# Engineering an antibody Fv against a cupin domain-containing protein

The target was a cupin domain-containing protein, a member of a family known for its compact β-barrel fold.

Target sequence: MIIRDLAECPVTDARDGTHLCELLHPSHFSGGVGVRFSLAHAYLEPGEVSYSHRLTGSHEVYYILSGTGVMHIGGETEPVCAGQAVYIPVGAVQYIENTGVERLIFLAIVDPMWVADGDERVG

The modelled site consisted largely of loops, with short stretches of helix and strand. Facing it was an antibody Fv made of heavy-chain (HC) and light-chain (LC) variable domains.

Starting design: VH: QVQLVQSGAEVKKPGASVKVSCKAFGYTFTEYTIHWVRQAPGQGLEWVGWIWPAIAITNYAQKFQGRVTMTRDTSISTAYMELSRLRSDDTAVYYCARADDFYGSLDIWGQGTMVTVSS VL: DIQMTQSPSSVSASVGDRVTIACRASESIDNELNWYQQRPGKAPQLLIYAADKLASGVPSRFSGSGSGTDFTLTINSLQPEDFATYYCQQTFGGPRTFGGGTKLEIK

Predicted structure:
Amino acid sequence: MIIRDLAECPVTDARDGTHLCELLHPSHFSGGVGVRFSLAHAYLEPGEVSYSHRLTGSHEVYYILSGTGVMHIGGETEPVCAGQAVYIPVGAVQYIENTGVERLIFLAIVDPMWVADGDERVG
Amino acid sequence: QVQLVQSGAEVKKPGASVKVSCKAFGYTFTEYTIHWVRQAPGQGLEWVGWIWPAIAITNYAQKFQGRVTMTRDTSISTAYMELSRLRSDDTAVYYCARADDFYGSLDIWGQGTMVTVSS
Amino acid sequence: DIQMTQSPSSVSASVGDRVTIACRASESIDNELNWYQQRPGKAPQLLIYAADKLASGVPSRFSGSGSGTDFTLTINSLQPEDFATYYCQQTFGGPRTFGGGTKLEIK
């Protein structure tokens, strides 16, 4: 049984400027996690905006755990809040901003799993 | 032990194509991208492109768009680079290299393959 | 494409010297800069990644610094095996462009 605990997950800054820790990745954990996607817990502090970026070979889903913000995908802009899933197509330029007064916290699911060369910052 | 082993030297005439292979050992081939970097005699390093073996996604330098094709065979852990419509200034050593999946740094390099294009 | 400019193109130095090599990006690349060492007749080897992190097995006399557009590789107390060509590379932009190289020669 593999259990990943957020309390023991070191937070790093992602290429897109979000504060995240990786909970599951098929190549980063011993014991053979057999999934082909990666899962990270991410957040932005109030007023923070992620850098524009795209995943050149992977789909991405944000599931908003708490807070409020605005999601930008291509030329589209929509408010987001807790309980929503946001689908980000392969190659779409995207960024998210925290427009609330509390942390904007979300899960980031990347399918197939995140690799550095597949994550491209734009602008 | 992690290593990349490339195919042997090639001599080609202008207008031909060349296909260089790069076989991976000692790690899970699909978990890392493979980059191709060339070096003309007495010159610096020039990035050609990369392939992600898991799903065969590629990214090519603009200079090579339309002339380079990167492929792989996951059953034998081998990446390939094919360069078509060769000309004399394509004469170079062609390296394959593995990129770290977190930092993107080229941490393992093949021994290089000399491709000579002469009329 | 992001242009990478190295200076100097060559430098002559003696064993025991301190040498500094510069690399400049045409736009900000944050810390996404690598340094490679290439000895004559050999494939390049990773030396520094993420601007300032030593690759496995690299001696502590090597160090990297910088962020944004200006980066430096420093070699303290030069050894005979350090006479090689050094390349910087950015991984921020789509094309993974290299600098033109700096050849370090024995004086």

Numbering runs sequentially along each chain and follows no antibody convention. At the start, HC T33, HC H35, HC W50 and LC R96 surrounded target D117. CDR-H2 and CDR-H3 covered the hydrophobic target segment from P112 to V115, CDR-H1 and CDR-H3 met target S27 and H28, and acidic CDR-L1 residues paired with target R15 and R121.

All structures and outcomes were computed rather than measured, with each change judged by its predicted effect on the interface. Every trial modified the best design so far, called the template, and was compared with it.

## Trial 1: HC E31Y

In CDR-H1, HC E31 rested against target S27. Replacing it with tyrosine was predicted to be beneficial, and the variant became the template.

The ring contacted target P26 and M113 as well as S27. Elsewhere, HC D101 came against target H25 and near the like charge of target E22, while LC T91 gained a backbone hydrogen bond to target R15. Either broader packing or the removal of a charge from a partly nonpolar surface could account for the gain.

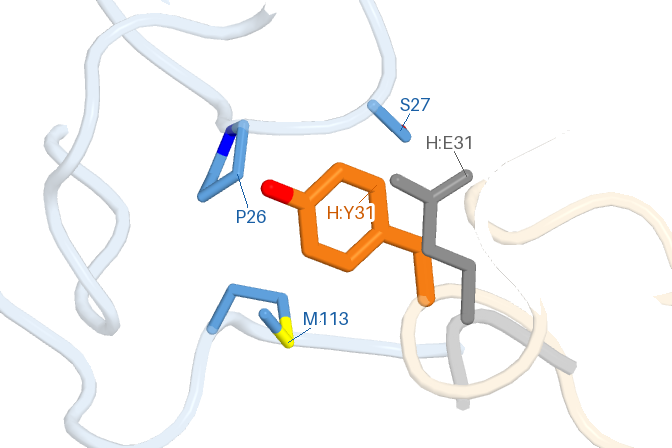
HC E31Y is shown with the old side chain in gray, the new one in orange, and target P26, S27 and M113 in blue. In every panel, a dashed line is a polar contact in that particular model; the text follows the consensus of the predictions, so the two can differ.

## Trial 2: LC G94Y

LC G94 in CDR-L3 had no consistent contact with the target. With tyrosine in its place, the design ranked better, and the substitution was kept.

LC Y94 formed a hydrogen bond to the backbone of target D117. Target R121 also gained a salt bridge from LC E32 and a backbone hydrogen bond from LC F92, so replacing the flexible glycine may have helped settle the surrounding loops.

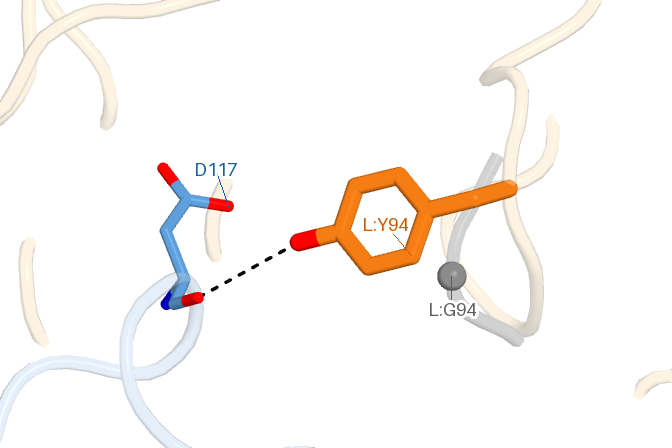
LC G94Y is shown beside target D117.

## Trial 3: HC Y32N/W50R

These substitutions removed two aromatic residues: HC Y32 in CDR-H1, which lay against target S27, and HC W50 in CDR-H2, which lay against target D117. The variant ranked far worse and was set aside.

The complex could not be modelled reliably, leaving no new contacts to interpret. Although arginine might seem a natural partner for aspartate, either lost ring may have been needed to shape the binding surface.

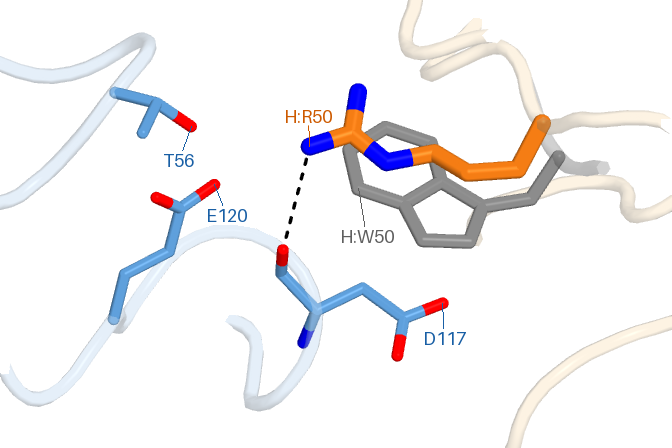
HC W50R is shown with target T56, D117 and E120.

## Trial 4: HC D101Y

HC D101 in CDR-H3 made hydrogen bonds to target H25, S27 and H28 and touched target V115, but sat near the negative charge of target E22. Substitution with tyrosine was predicted to be neutral, and the template stayed unchanged.

The tyrosine lay against target H25, S27, H28 and W114, keeping the hydrogen bond to H28 and a main-chain bond to target A116. Target R121 exchanged its bonds to LC E32 and LC F92 for a salt bridge to LC D30. Added packing and reduced repulsion may have balanced the lost polar contacts.

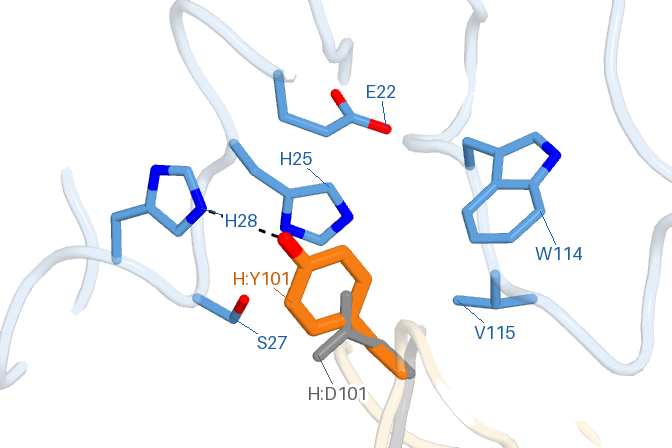
HC D101Y is shown among target E22, H25, S27, H28, W114 and V115.

## Trial 5: HC W52Y/A99V

HC W52 in CDR-H2 covered target P112, M113 and V115, whereas HC A99 in CDR-H3 only grazed target D117. Changing them to tyrosine and valine had a strongly negative predicted effect, and neither substitution was kept.

No dependable arrangement of the complex emerged. The smaller ring may have covered the hydrophobic patch poorly, or the branched valine may have crowded its neighbours.

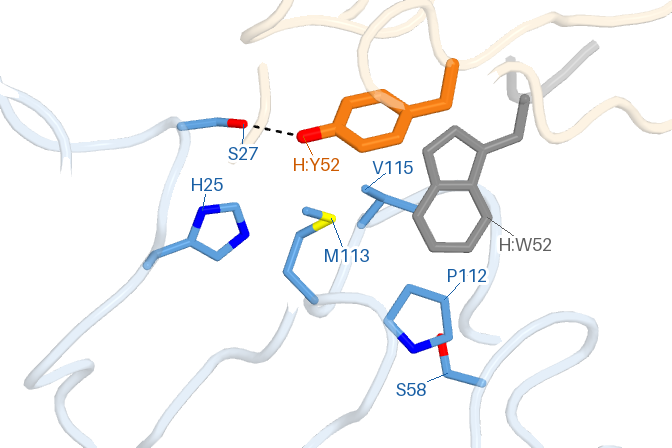
HC W52Y is shown with nearby target residues, including P112, M113 and V115.

## Trial 6: HC I55W/G104Y

Large aromatic residues replaced HC I55 in CDR-H2, which contacted target G57 and P112, and HC G104 in CDR-H3, which brushed target A116. The pair underperformed the template by a wide margin in silico and was dropped.

The Fv could not be placed on the target with confidence. Steric crowding was a plausible cause, although it could not be assigned to either position.

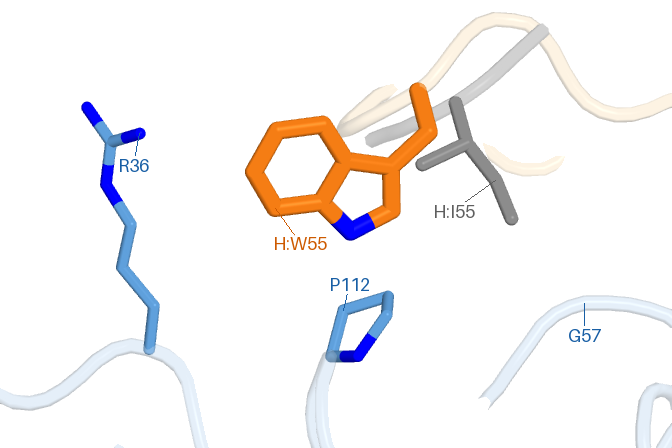
HC I55W is shown beside target R36, G57 and P112.

## Trial 7: HC W52F/I55Q

Both substitutions fell in CDR-H2, where HC W52 covered target P112, M113 and V115 and HC I55 met target G57 and P112. Predicted binding was much weaker, so the template was retained.

The phenylalanine no longer reached target P112, and the glutamine lost target G57. The bonds from LC E32 and LC F92 to target R121 also disappeared. A smaller ring combined with a more polar neighbour probably left the hydrophobic patch less well buried.

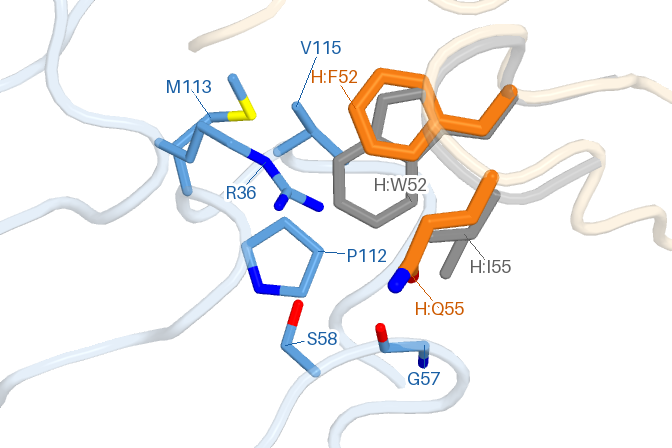
HC W52F/I55Q is shown with target R36, G57, S58, P112, M113 and V115.

## Trial 8: HC I57L/D101P

HC I57 in CDR-H2 made only glancing contact with target T56 and G57, while HC D101 bonded to target H25, S27, H28 and A116. Introducing leucine and proline gave a design that outperformed the template in silico and replaced it.

The leucine settled against target T56. The proline touched target H25 and V115 and preserved the main-chain bond to target A116. In addition, HC F102 reached target E22 and H25, and HC Y31 reached target G32. Proline may have stiffened CDR-H3 while removing an unfavorable charge, but its contribution could not be separated from that of leucine.

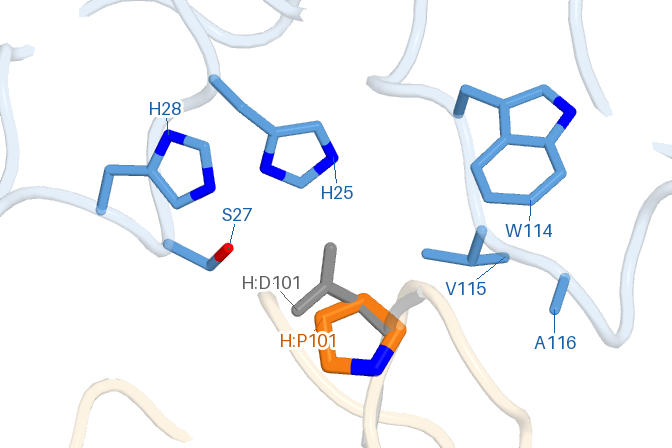
HC D101P is shown among target H25, S27, H28, W114, V115 and A116.

## Trial 9: HC F102E/LC Y94D

Acidic residues replaced HC F102 in CDR-H3, which contacted target E22, H25, H28 and W114, and LC Y94, which bonded to the backbone of target D117. The combination was predicted to be deleterious and was not carried forward.

The glutamate merely skimmed target W114 and A116, and the aspartate made no lasting contact. Lost aromatic packing probably contributed, as may the added negative charge near target E22 and D117.

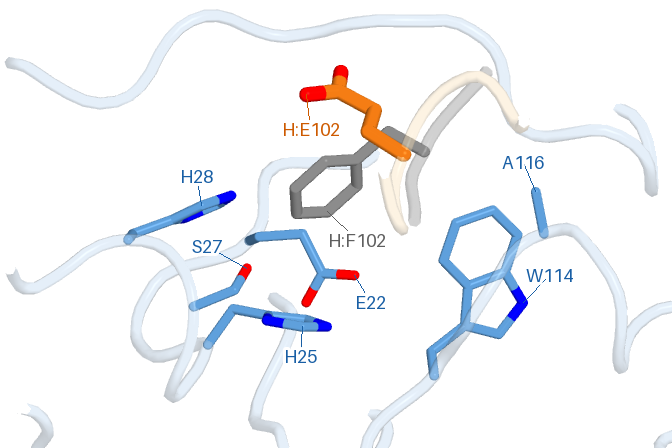
HC F102E is shown with target E22, H25, S27, H28, W114 and A116.

## Trial 10: LC E32W

LC E32 in CDR-L1 formed salt bridges with target R15 and R121. The tryptophan variant ranked about level with the template, which kept its glutamate.

Both salt bridges were lost, but the indole lay against target R15. Aromatic rings often pair well with arginine, and this packing may have compensated for the missing charge attraction.

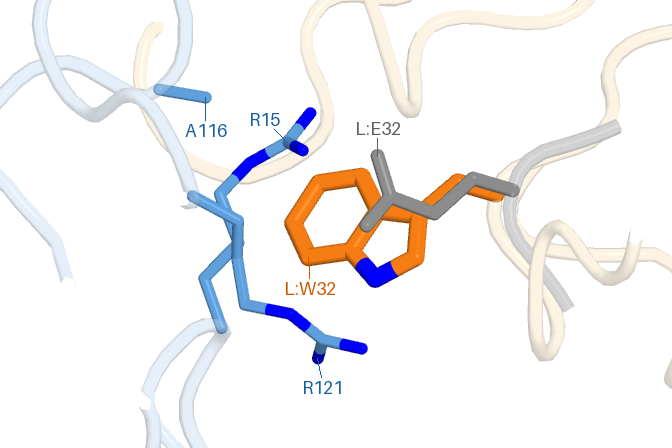
LC E32W is shown beside target R15, A116 and R121.

## Trial 11: LC F92D/R96D

In CDR-L3, LC F92 rested on target R121, and LC R96 formed a salt bridge with target D117 despite lying near target R15. With aspartate at both positions, predicted binding was weaker, and the template stood.

LC D92 made no persistent contact, while LC D96 placed a negative charge beside target D117. LC Y94 gained a hydrogen bond to that target residue, but HC Y31 lost target G32 and LC E32 lost its bridge to target R121. Charge repulsion and reduced packing were both likely costs.

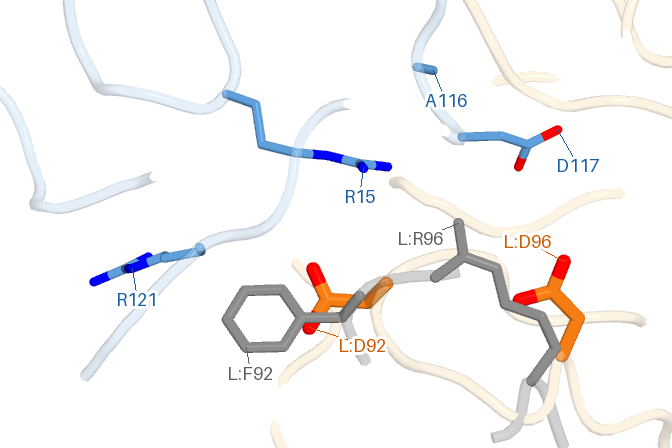
LC F92D/R96D is shown with target R15, A116, D117 and R121.

## Trial 12: HC Y31N

HC Y31 in CDR-H1 now contacted target P26, S27, G32 and M113. Changing it to asparagine had essentially no predicted effect, and tyrosine remained in the template.

The asparagine touched target M113 and made a backbone hydrogen bond to target S27. Since a small neutral residue served about as well, the gain in trial 1 may have owed more to removing glutamate than to adding a ring.

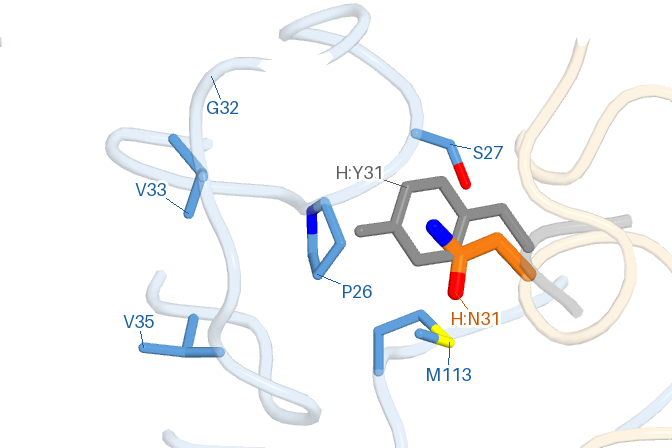
HC Y31N is shown among target P26, S27, G32, V33, V35 and M113.

## Trial 13: HC W52M/LC E32R

Methionine replaced HC W52 over target P112, M113 and V115, and arginine replaced LC E32, the partner of target R15 and R121. The pair was predicted to be strongly deleterious and was discarded.

The methionine retained only target V115, while the arginine lay against the similarly charged target R15. Either change could have been costly. Every variant lacking HC W52 ranked far worse, which suggested that the broad indole mattered, although each also carried a second substitution.

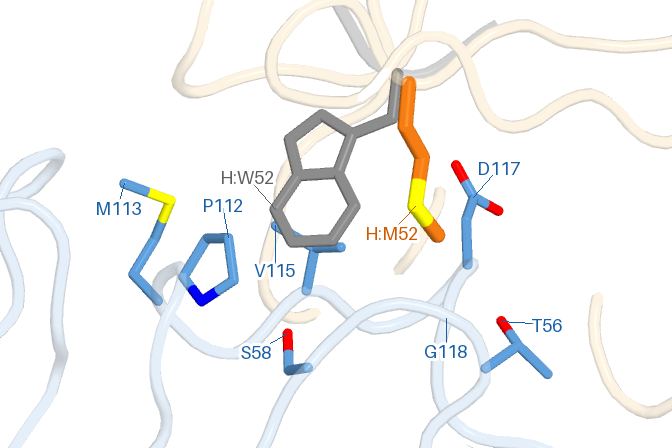
HC W52M is shown with surrounding target residues, including P112, M113 and V115.

## Trial 14: HC A99S/LC Y94S

Serine was placed at HC A99, which lightly touched target D117, and at LC Y94, which bonded to the same residue's backbone. The predicted effect was neutral, and neither substitution was adopted.

HC S99 gained a hydrogen bond to target D117, whereas LC S94 had no stable contact and LC E32 lost its bridge to target R121. A gain on one chain may have offset the losses on the other.

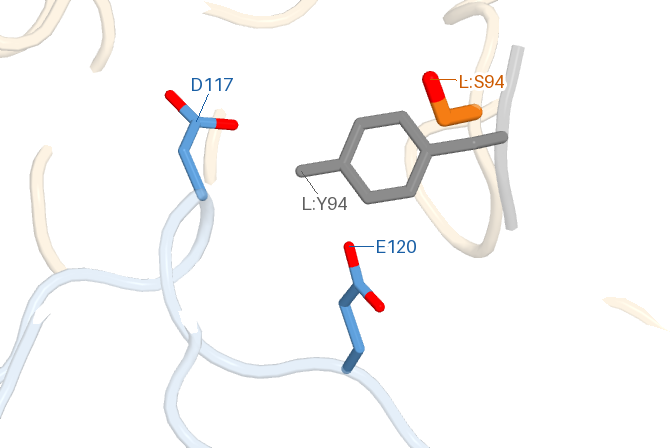
LC Y94S is shown beside target D117 and E120.

## Trial 15: HC A54I/G104A

HC A54 in CDR-H2 had no regular target contact, and HC G104 in CDR-H3 just reached target A116. Enlarging them to isoleucine and alanine had a positive predicted effect, and both entered the template.

The isoleucine fitted against target R36 and P112, while the alanine made only faint contact with target A116 and D117. Wider coverage of the hydrophobic patch was the more visible explanation, but alanine might also have steadied CDR-H3.

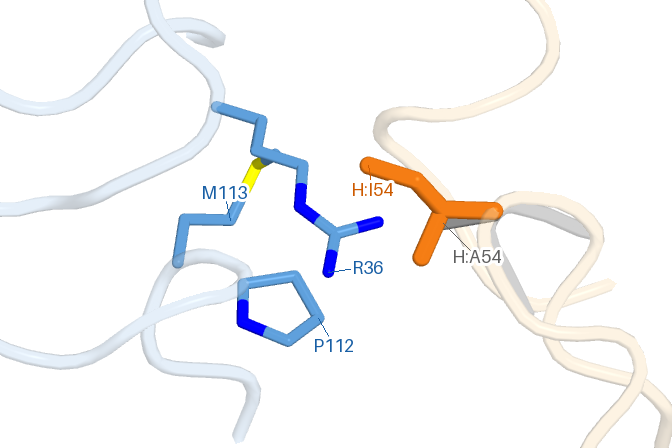
HC A54I is shown with target R36, P112 and M113.

## Trial 16: HC W50K/LC T91D

Charged residues replaced HC W50, which flanked target D117, and LC T91 in CDR-L3, which made a backbone hydrogen bond to target R15. The variant ranked far worse and was not kept.

The lysine bonded to the backbone of target D117, but the aspartate scarcely reached target R15. HC I55 lost target P112, and LC E32 and LC F92 lost their bonds to target R121. New links from LC D30 to target R121 and from LC Y94 to target D117 apparently could not make up for the disrupted packing and bonding.

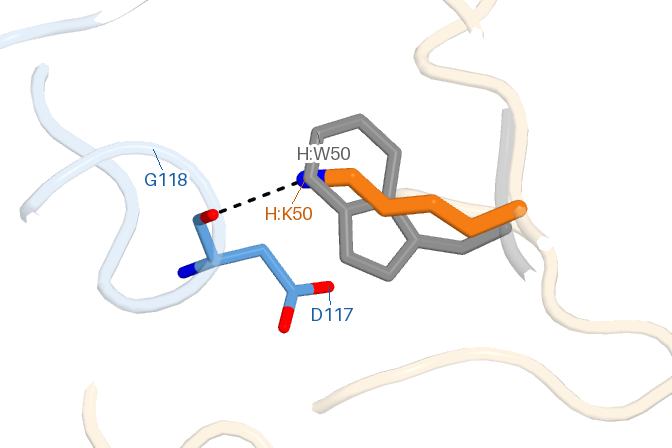
HC W50K is shown beside target D117 and G118.

## The final design

The best design came from trial 15 and carried HC E31Y/A54I/I57L/D101P/G104A with LC G94Y. It ranked far better than the start, and its interface was predicted with confidence.

Final design: VH: QVQLVQSGAEVKKPGASVKVSCKAFGYTFTYYTIHWVRQAPGQGLEWVGWIWPIIALTNYAQKFQGRVTMTRDTSISTAYMELSRLRSDDTAVYYCARADPFYASLDIWGQGTMVTVSS VL: DIQMTQSPSSVSASVGDRVTIACRASESIDNELNWYQQRPGKAPQLLIYAADKLASGVPSRFSGSGSGTDFTLTINSLQPEDFATYYCQQTFGYPRTFGGGTKLEIK

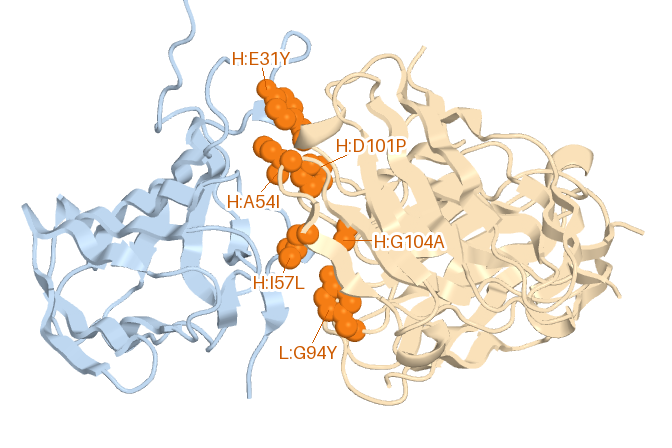
The final complex is shown with the target in pale blue, the binder in pale orange, and side chains that differ from the start as orange spheres.

## What the target wants from a binder

The predictions favored broad hydrophobic coverage of target P112 to V115, with tryptophan at HC 52, aliphatic residues at HC 54, 55 and 57, and phenylalanine at HC 102. They also favored enclosing target D117 with hydrogen bonds from HC T33, HC H35 and LC Y94, the ring of HC W50, and the positive charge of LC R96. LC T91 and LC F92 extended the interface to target R15 and R121.

Other positions allowed more choice. HC 31 accepted uncharged tyrosine or asparagine, and LC 32 accepted glutamate or tryptophan. HC 101 kept its main-chain bond to target A116 with every residue tried, including the proline of the best design.

The predictions disfavored variants that shrank HC W52, exchanged interface aromatics for charged residues, placed like charges beside target D117 or R15, or put bulky rings at HC 55 and 104. These warnings all came from paired substitutions, so the share of each position remained uncertain.